Design review: a nanobody against a DnaA C-terminal domain protein

A target histidine sits on a helix at this site, with a tyrosine and a glutamate close by and an arginine-rich loop at the edge. The target is a chromosomal replication initiator DnaA C-terminal domain-containing protein from a Pseudonocardiales bacterium. All structures and binding effects described here are computed, not measured.

Target: MSNSSSPYAPRRRLRSSLRQIQELVADYYALGPGELLGRSRTRELSAARHLAIYLAHEITGASLRALGEAFQRDHTTVLYALRRVSADLGRDPCAVAALETLRRQLETAQQPSEENQLVQLHPMEGGS

Starting nanobody: QVKLEESGGGLVQAGRSLRLSCAASEHTDSFFKVGWFRQAPGKERESVAVIIPTIDSTSYADSVKGRFTISRDNAKKTLYLQMNSLKPEDTAVYYCAARPAGSFRFTSWGQGTQVTVSS

Folding the sequences together gives this model.
Amino acid sequence: MSNSSSPYAPRRRLRSSLRQIQELVADYYALGPGELLGRSRTRELSAARHLAIYLAHEITGASLRALGEAFQRDHTTVLYALRRVSADLGRDPCAVAALETLRRQLETAQQPSEENQLVQLHPMEGGS
Amino acid sequence: QVKLEESGGGLVQAGRSLRLSCAASEHTDSFFKVGWFRQAPGKERESVAVIIPTIDSTSYADSVKGRFTISRDNAKKTLYLQMNSLKPEDTAVYYCAARPAGSFRFTSWGQGTQVTVSS
């Protein structure tokens, strides 16, 4: 029998990480505050939202439910987004390039320090 | 530390089948991605088949589509690769690999199992 006590502490850190990812993706696509979580479904906005959900899942391992809460979508919509991006990455160079750029920006944001951080360490060695 | 251990490799005639198994120290659903890679002598390691467990999404290298099938039994902590219609160019060391959330690369690797397909 598994014990899932203390879900609130990981959920607080998870929500902060998910919000950070949302802000990064919104900035990459030049979206205003809240547009990523809004109800608009233009092609560009839907693609950005799907990619943000995928990246959030990739980075945090968040459940479909947690992703739904963070993106204000039900879990079926989250599942669709994850599957859609997974498929697009196999055939759309633009999707691949966007994801790679966002991954690099996340790595840079995780090292937001001084000029001395230009000496790259493998910061995730054993620690992440 | 995740441990992965492959089995089921061997020598087989072209056109025949093999099934590889990978025993993991953790449930396969605990990874962002888990899958099979292969490396032929003198070539770079390449992805063969990968699954994202949370959404049950699979992807395959073009060279194996329609012939290979990845599957898993999460209760047994086991990943499988069913390899049908084997060709000599499938000869390689096959590796089971896992990618945890938060990593952008596969960080856990098995020791590999040799598959040799004779013509």

Numbering runs sequentially along each chain, without an antibody scheme. Initially, the binder's Phe32 in CDR1 lies against target Tyr54, His57 and Glu58. CDR2 reaches from target His57 to the helix bearing Leu79, Leu82, Arg83 and Ser86, while CDR3 meets target Glu58, Ile59, Arg103 and Glu107. Each step mutates the reference, meaning the best binder so far.

Step 1 makes F32Y and F104S, and predicted engagement with the target fades. Binder Tyr32 adds a hydrogen bond to target Tyr54, but Ser104 in CDR3 gives up the phenylalanine's packing on target Glu58, Ile59, Arg103 and Glu107. The pose shifts, and either mutation could be responsible. The reference stays.

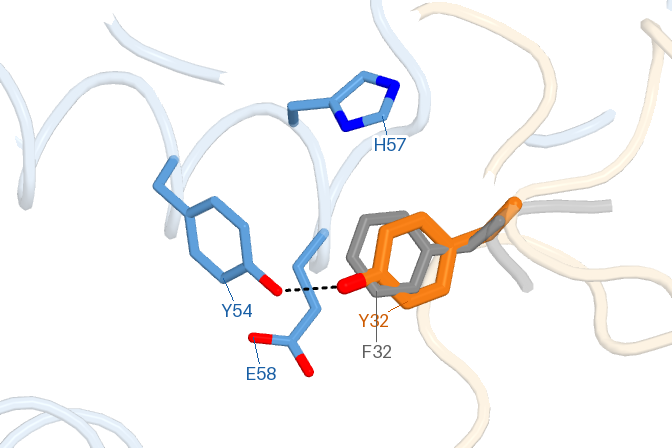
F32Y beside target Tyr54, His57 and Glu58, with the old side chain gray, the new one orange and target residues blue. The close-ups each come from a single predicted structure, whose polar contacts are dashed; the text counts only contacts that most of the models share.

Given I52H and S103H in step 2, the binder is expected to bind better. In CDR2, Ile52 only grazes the target, whereas His52 hydrogen-bonds to target His57 in a shifted pose. Binder position 103 has no stable contact before or after. The new bond is a plausible cause, though not isolated. This variant becomes the reference.

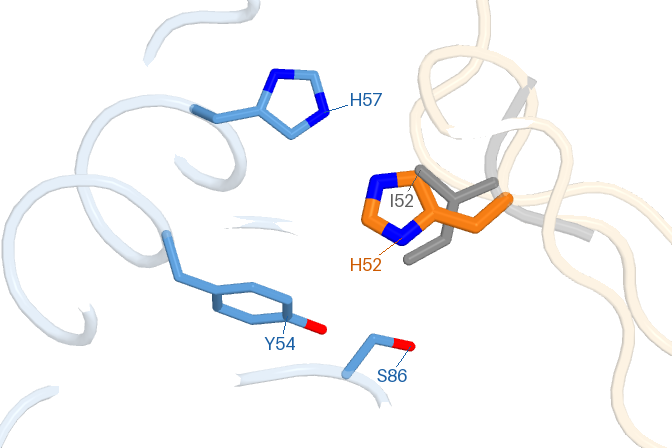
I52H with target Tyr54, His57 and Ser86.

Under R99S and F104Y in step 3, predicted binding is much worse. Serine cannot reproduce the salt bridge from binder Arg99 to target Glu58, and tyrosine adds a hydroxyl to a closely packed ring. No reliable pose emerges to show which matters.

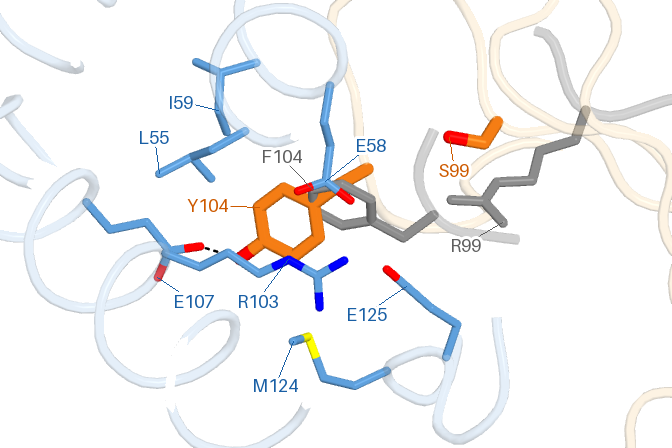
F104Y and R99S with target residues including Glu58, Ile59, Arg103 and Glu107.

Step 4 makes T54A, and predicted engagement holds about steady. Binder Thr54 hydrogen-bonds to target His57 and packs against it and Leu64, while alanine only brushes them as the pose moves. Those contacts appear dispensable, but the reference keeps threonine.

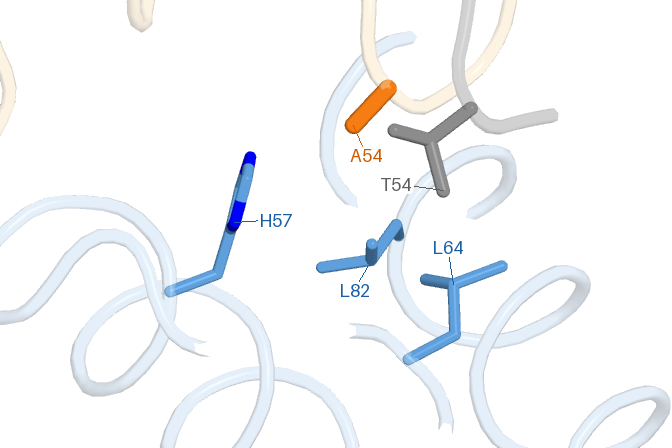
T54A with target His57, Leu64 and Leu82.

With A101G in step 5, the binder is expected to bind far worse. Binder Ala101 lightly touches the target from His57 to Gly61; glycine skims only Glu58 and Ile59, and the pose changes. Such faint contacts hardly explain the loss. Glycine's flexibility may unsettle CDR3.

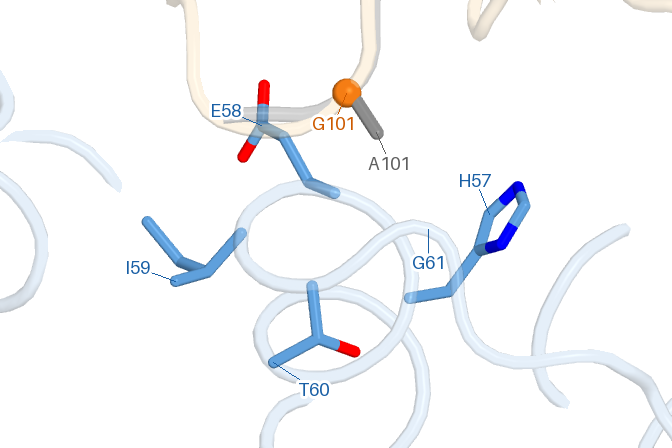
A101G beside the target stretch from His57 to Gly61.

Under H52Y and G102T in step 6, modelled binding is much worse. Binder Tyr52 keeps the bond to target His57 and packs on it and Tyr54. Binder Thr102 retains glycine's backbone bonds to target Glu58 and Ile59 and adds packing on Thr60. However, the pose shifts, binder Thr54 leaves target Leu64, and binder Ile55 loses its backbone bond to target Arg83. The added bulk may displace CDR2.

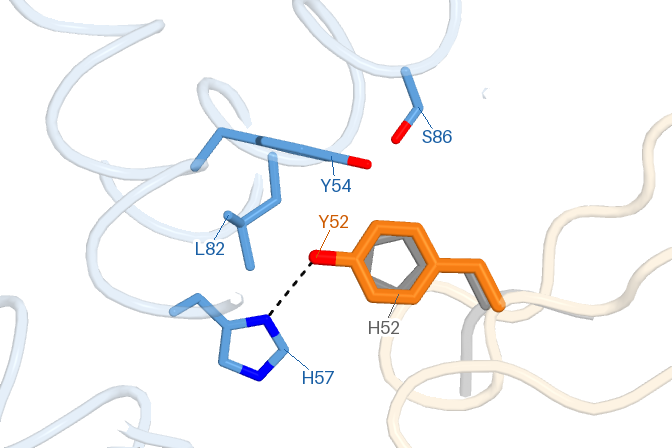
H52Y with target Tyr54, His57, Leu82 and Ser86.

Step 7 makes H52S and I55M, and predicted engagement weakens. Binder Ser52, perhaps too short, loses the bond to target His57. In the altered pose, binder Met55 keeps the backbone bond to target Arg83 but packs on Tyr54 and Leu82, where isoleucine covers Leu79, Leu82 and Arg83. Either change could contribute.

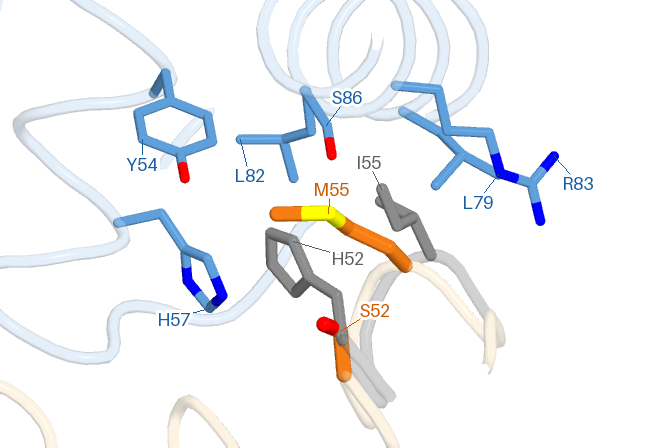
I55M and H52S with target Tyr54, His57, Leu79, Leu82, Arg83 and Ser86.

Given A101L and G102D in step 8, the binder is expected to bind far worse, and the model cannot place it with confidence. This part of CDR3 normally bonds backbone to backbone with target Glu58 and Ile59. Leucine may crowd that close approach, and aspartate may be repelled by the glutamate.

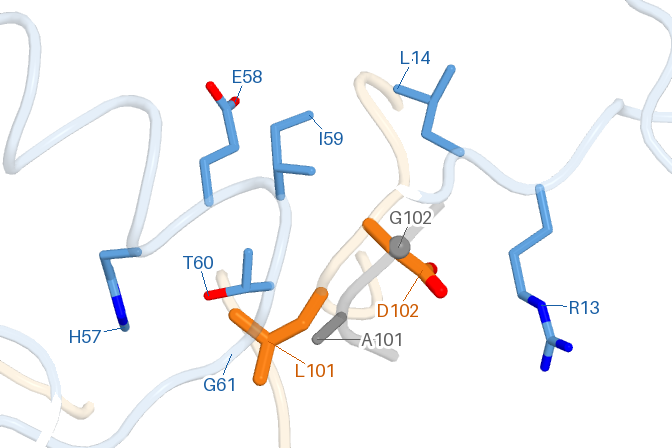
A101L and G102D with target Arg13, Leu14 and His57 through Gly61.

Under F32H in step 9, predicted binding is worse. Of the phenylalanine's partners, target Tyr54, His57 and Glu58, the histidine keeps only Glu58. The pose moves, and binder His52 loses its bond to target His57. This lone mutation suggests that the larger, nonpolar ring helps seat the neighboring loop too.

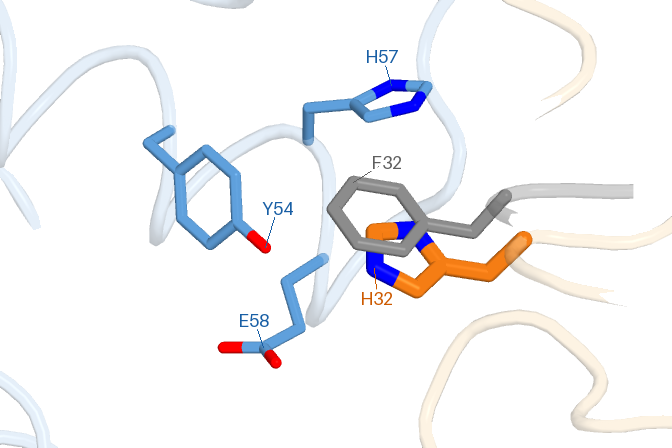
F32H with target Tyr54, His57 and Glu58.

Step 10 makes K33I and H103Q, and predicted engagement falls sharply. Binder Lys33 in CDR1 only grazes target Tyr54, and isoleucine has no lasting contact; nor does either residue at binder position 103. The pose shifts, but these contacts do not explain the result.

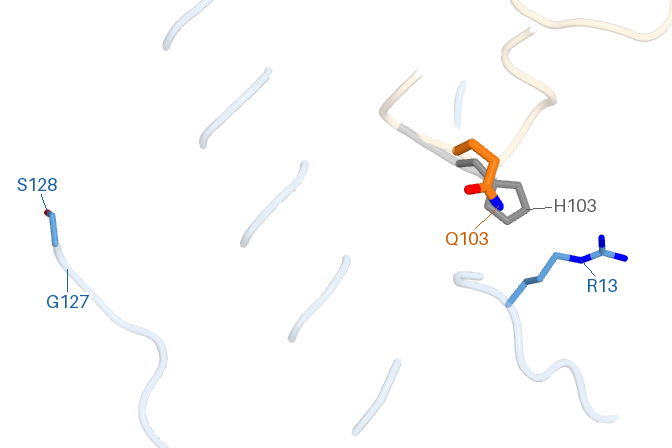
H103Q with target Arg13, Gly127 and Ser128.

With F32R and F104M in step 11, the binder is expected to bind much worse, with no dependable pose. Both rings that flank target Glu58 give way to flexible chains, one of them charged. Losing their flat packing surfaces together may be the cause.

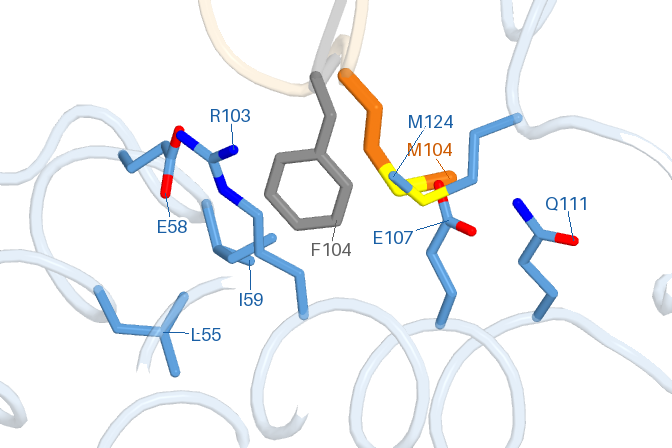
F104M laid onto the reference pose, with target residues including Glu58, Ile59, Arg103 and Glu107.

Under T54Y and R105Y in step 12, modelled binding is worse. The tyrosine at binder position 54 packs on target His57 and Ser63, giving up threonine's hydrogen bond and its contact with Leu64. Binder position 105 trades a glancing touch on target Met124 for one on Arg11. In the shifted pose, CDR3 gains contacts with target Arg13 and Leu14. Since alanine is tolerated at binder position 54, bulk is a likelier problem there than the lost bond.

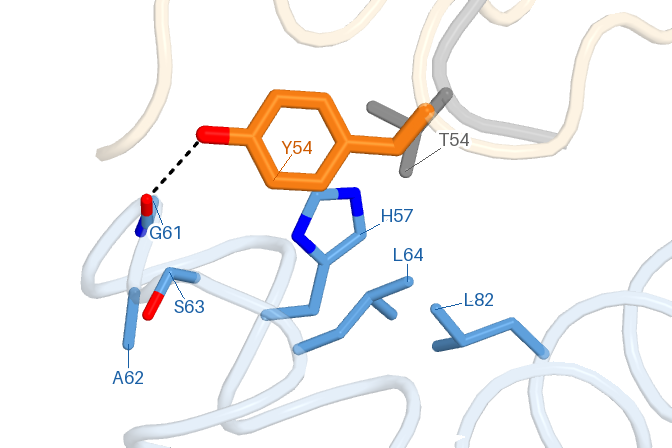
T54Y with target residues including His57, Ser63 and Leu64.

Step 13 makes R99D and H103S, and predicted engagement drops steeply, leaving no credible pose. Binder position 103 merely returns to its starting serine, from a histidine without stable contacts. Suspicion falls more on binder Asp99, which would replace the salt bridge to target Glu58 with repulsion.

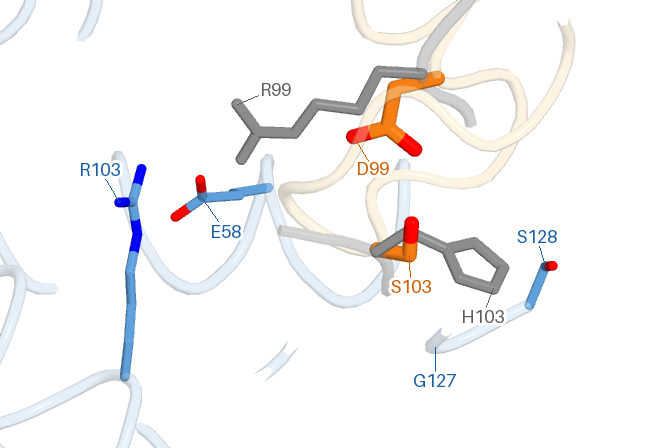
H103S and R99D laid onto the reference pose, with target Glu58, Arg103, Gly127 and Ser128.

Given F32Y and I55W in step 14, the binder is expected to bind far worse, again without a trustworthy pose. Tryptophan may not fit where binder Ile55 meets target Leu79, Leu82 and Arg83. The hydroxyl added beside target Tyr54 may also cost something.

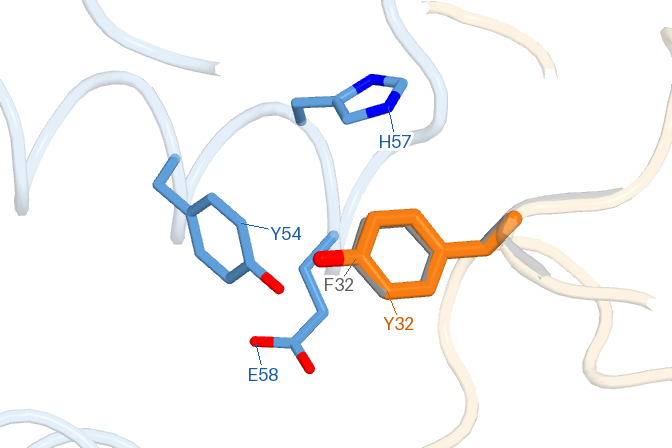
F32Y laid onto the reference pose, with target Tyr54, His57 and Glu58.

Under R105E in step 15, predicted binding is better. Binder Arg105 skims target Met124, and the glutamate only skims Arg11, but the pose shifts to engage the target's loop. Binder Ala101 and Gly102 gain backbone bonds to target Arg13 and Leu14 respectively, and binder His103 packs on target Arg12. Reversing the charge probably eases the approach to these arginines, although no salt bridge appears. This becomes the reference.

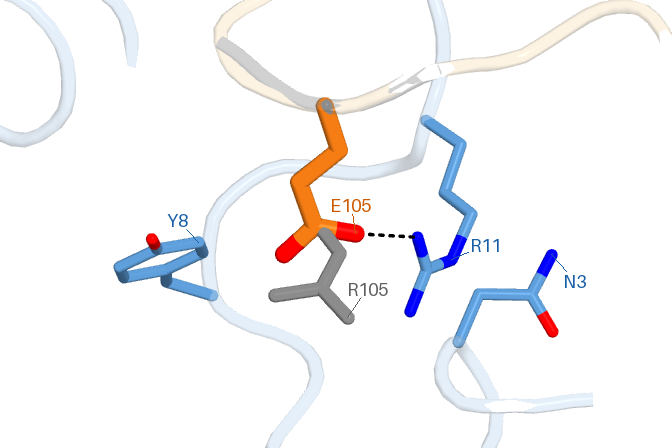
R105E with target Asn3, Tyr8 and Arg11, the earlier binder laid onto the new pose.

Step 16 makes H52D and F104G, and predicted engagement is roughly unchanged. Binder Asp52 keeps the bond to target His57, while glycine abandons all of binder Phe104's packing, now including target Leu14 and Leu55. As the pose moves, binder Ser57 bonds to target Ser86 and binder His103 leaves target Arg12. Either the ring matters less than its contacts imply, or aspartate compensates. The reference stays.

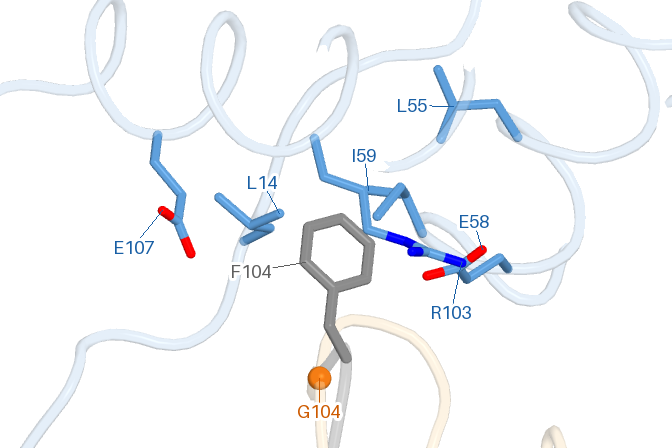
F104G with target Leu14, Leu55, Glu58, Ile59, Arg103 and Glu107.

With H52N and S57F in step 17, the binder is expected to bind better. Binder Asn52 preserves the bond to target His57. Binder Ser57 has no stable contact in the reference, whereas phenylalanine lies against target Arg83, Ser86 and Ala87, and binder Asp56 gains a backbone bond to target Arg83. Covering more of this helix plausibly helps, though asparagine may contribute. Both mutations are kept.

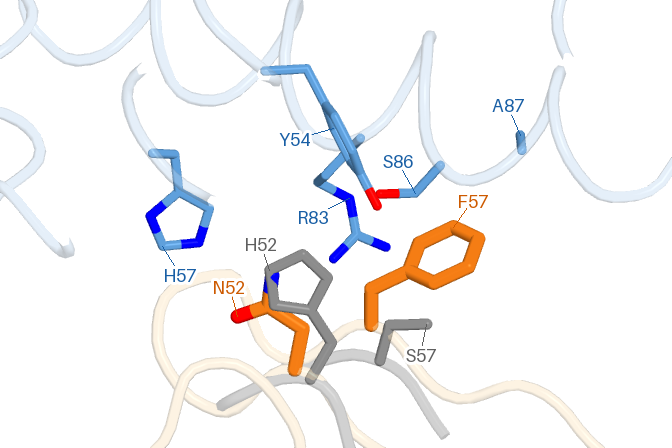
H52N and S57F with target Tyr54, His57, Arg83, Ser86 and Ala87.

The best design overall therefore carries I52N, S57F, S103H and R105E. It is predicted to bind far better than the start, with a confidently modelled interface.

Final nanobody: QVKLEESGGGLVQAGRSLRLSCAASEHTDSFFKVGWFRQAPGKERESVAVINPTIDFTSYADSVKGRFTISRDNAKKTLYLQMNSLKPEDTAVYYCAARPAGHFEFTSWGQGTQVTVSS

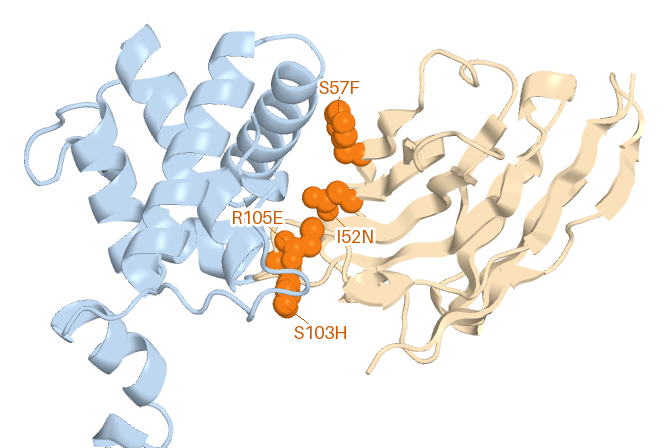
The final complex, with the target pale blue, the binder pale orange and side chains that differ from the start as orange spheres.

The predictions favor a binder built around target His57 and Glu58, with phenylalanine at binder position 32 and a medium-sized hydrogen-bonding side chain, such as asparagine or histidine, at 52. Binder Arg99 pairs with target Glu58 and seems worth keeping despite nearby target Arg103. Binder Ile55 and Phe57 supply nonpolar cover for the target helix from Leu79 to Ala87. In CDR3, the favored arrangement has Ala101 and Gly102 bonding through their backbones, His103 against target Arg13, and glutamate at binder position 105 near the basic loop. Binder Phe104 packs broadly but is not shown to be essential, and binder position 54 accepts threonine or alanine.

The predictions argue against glycine at binder position 101 and histidine at 32. On the weaker evidence of paired mutations, they also discourage bulkier side chains at binder positions 52, 54, 55, 101 and 102, and acidic ones facing target Glu58.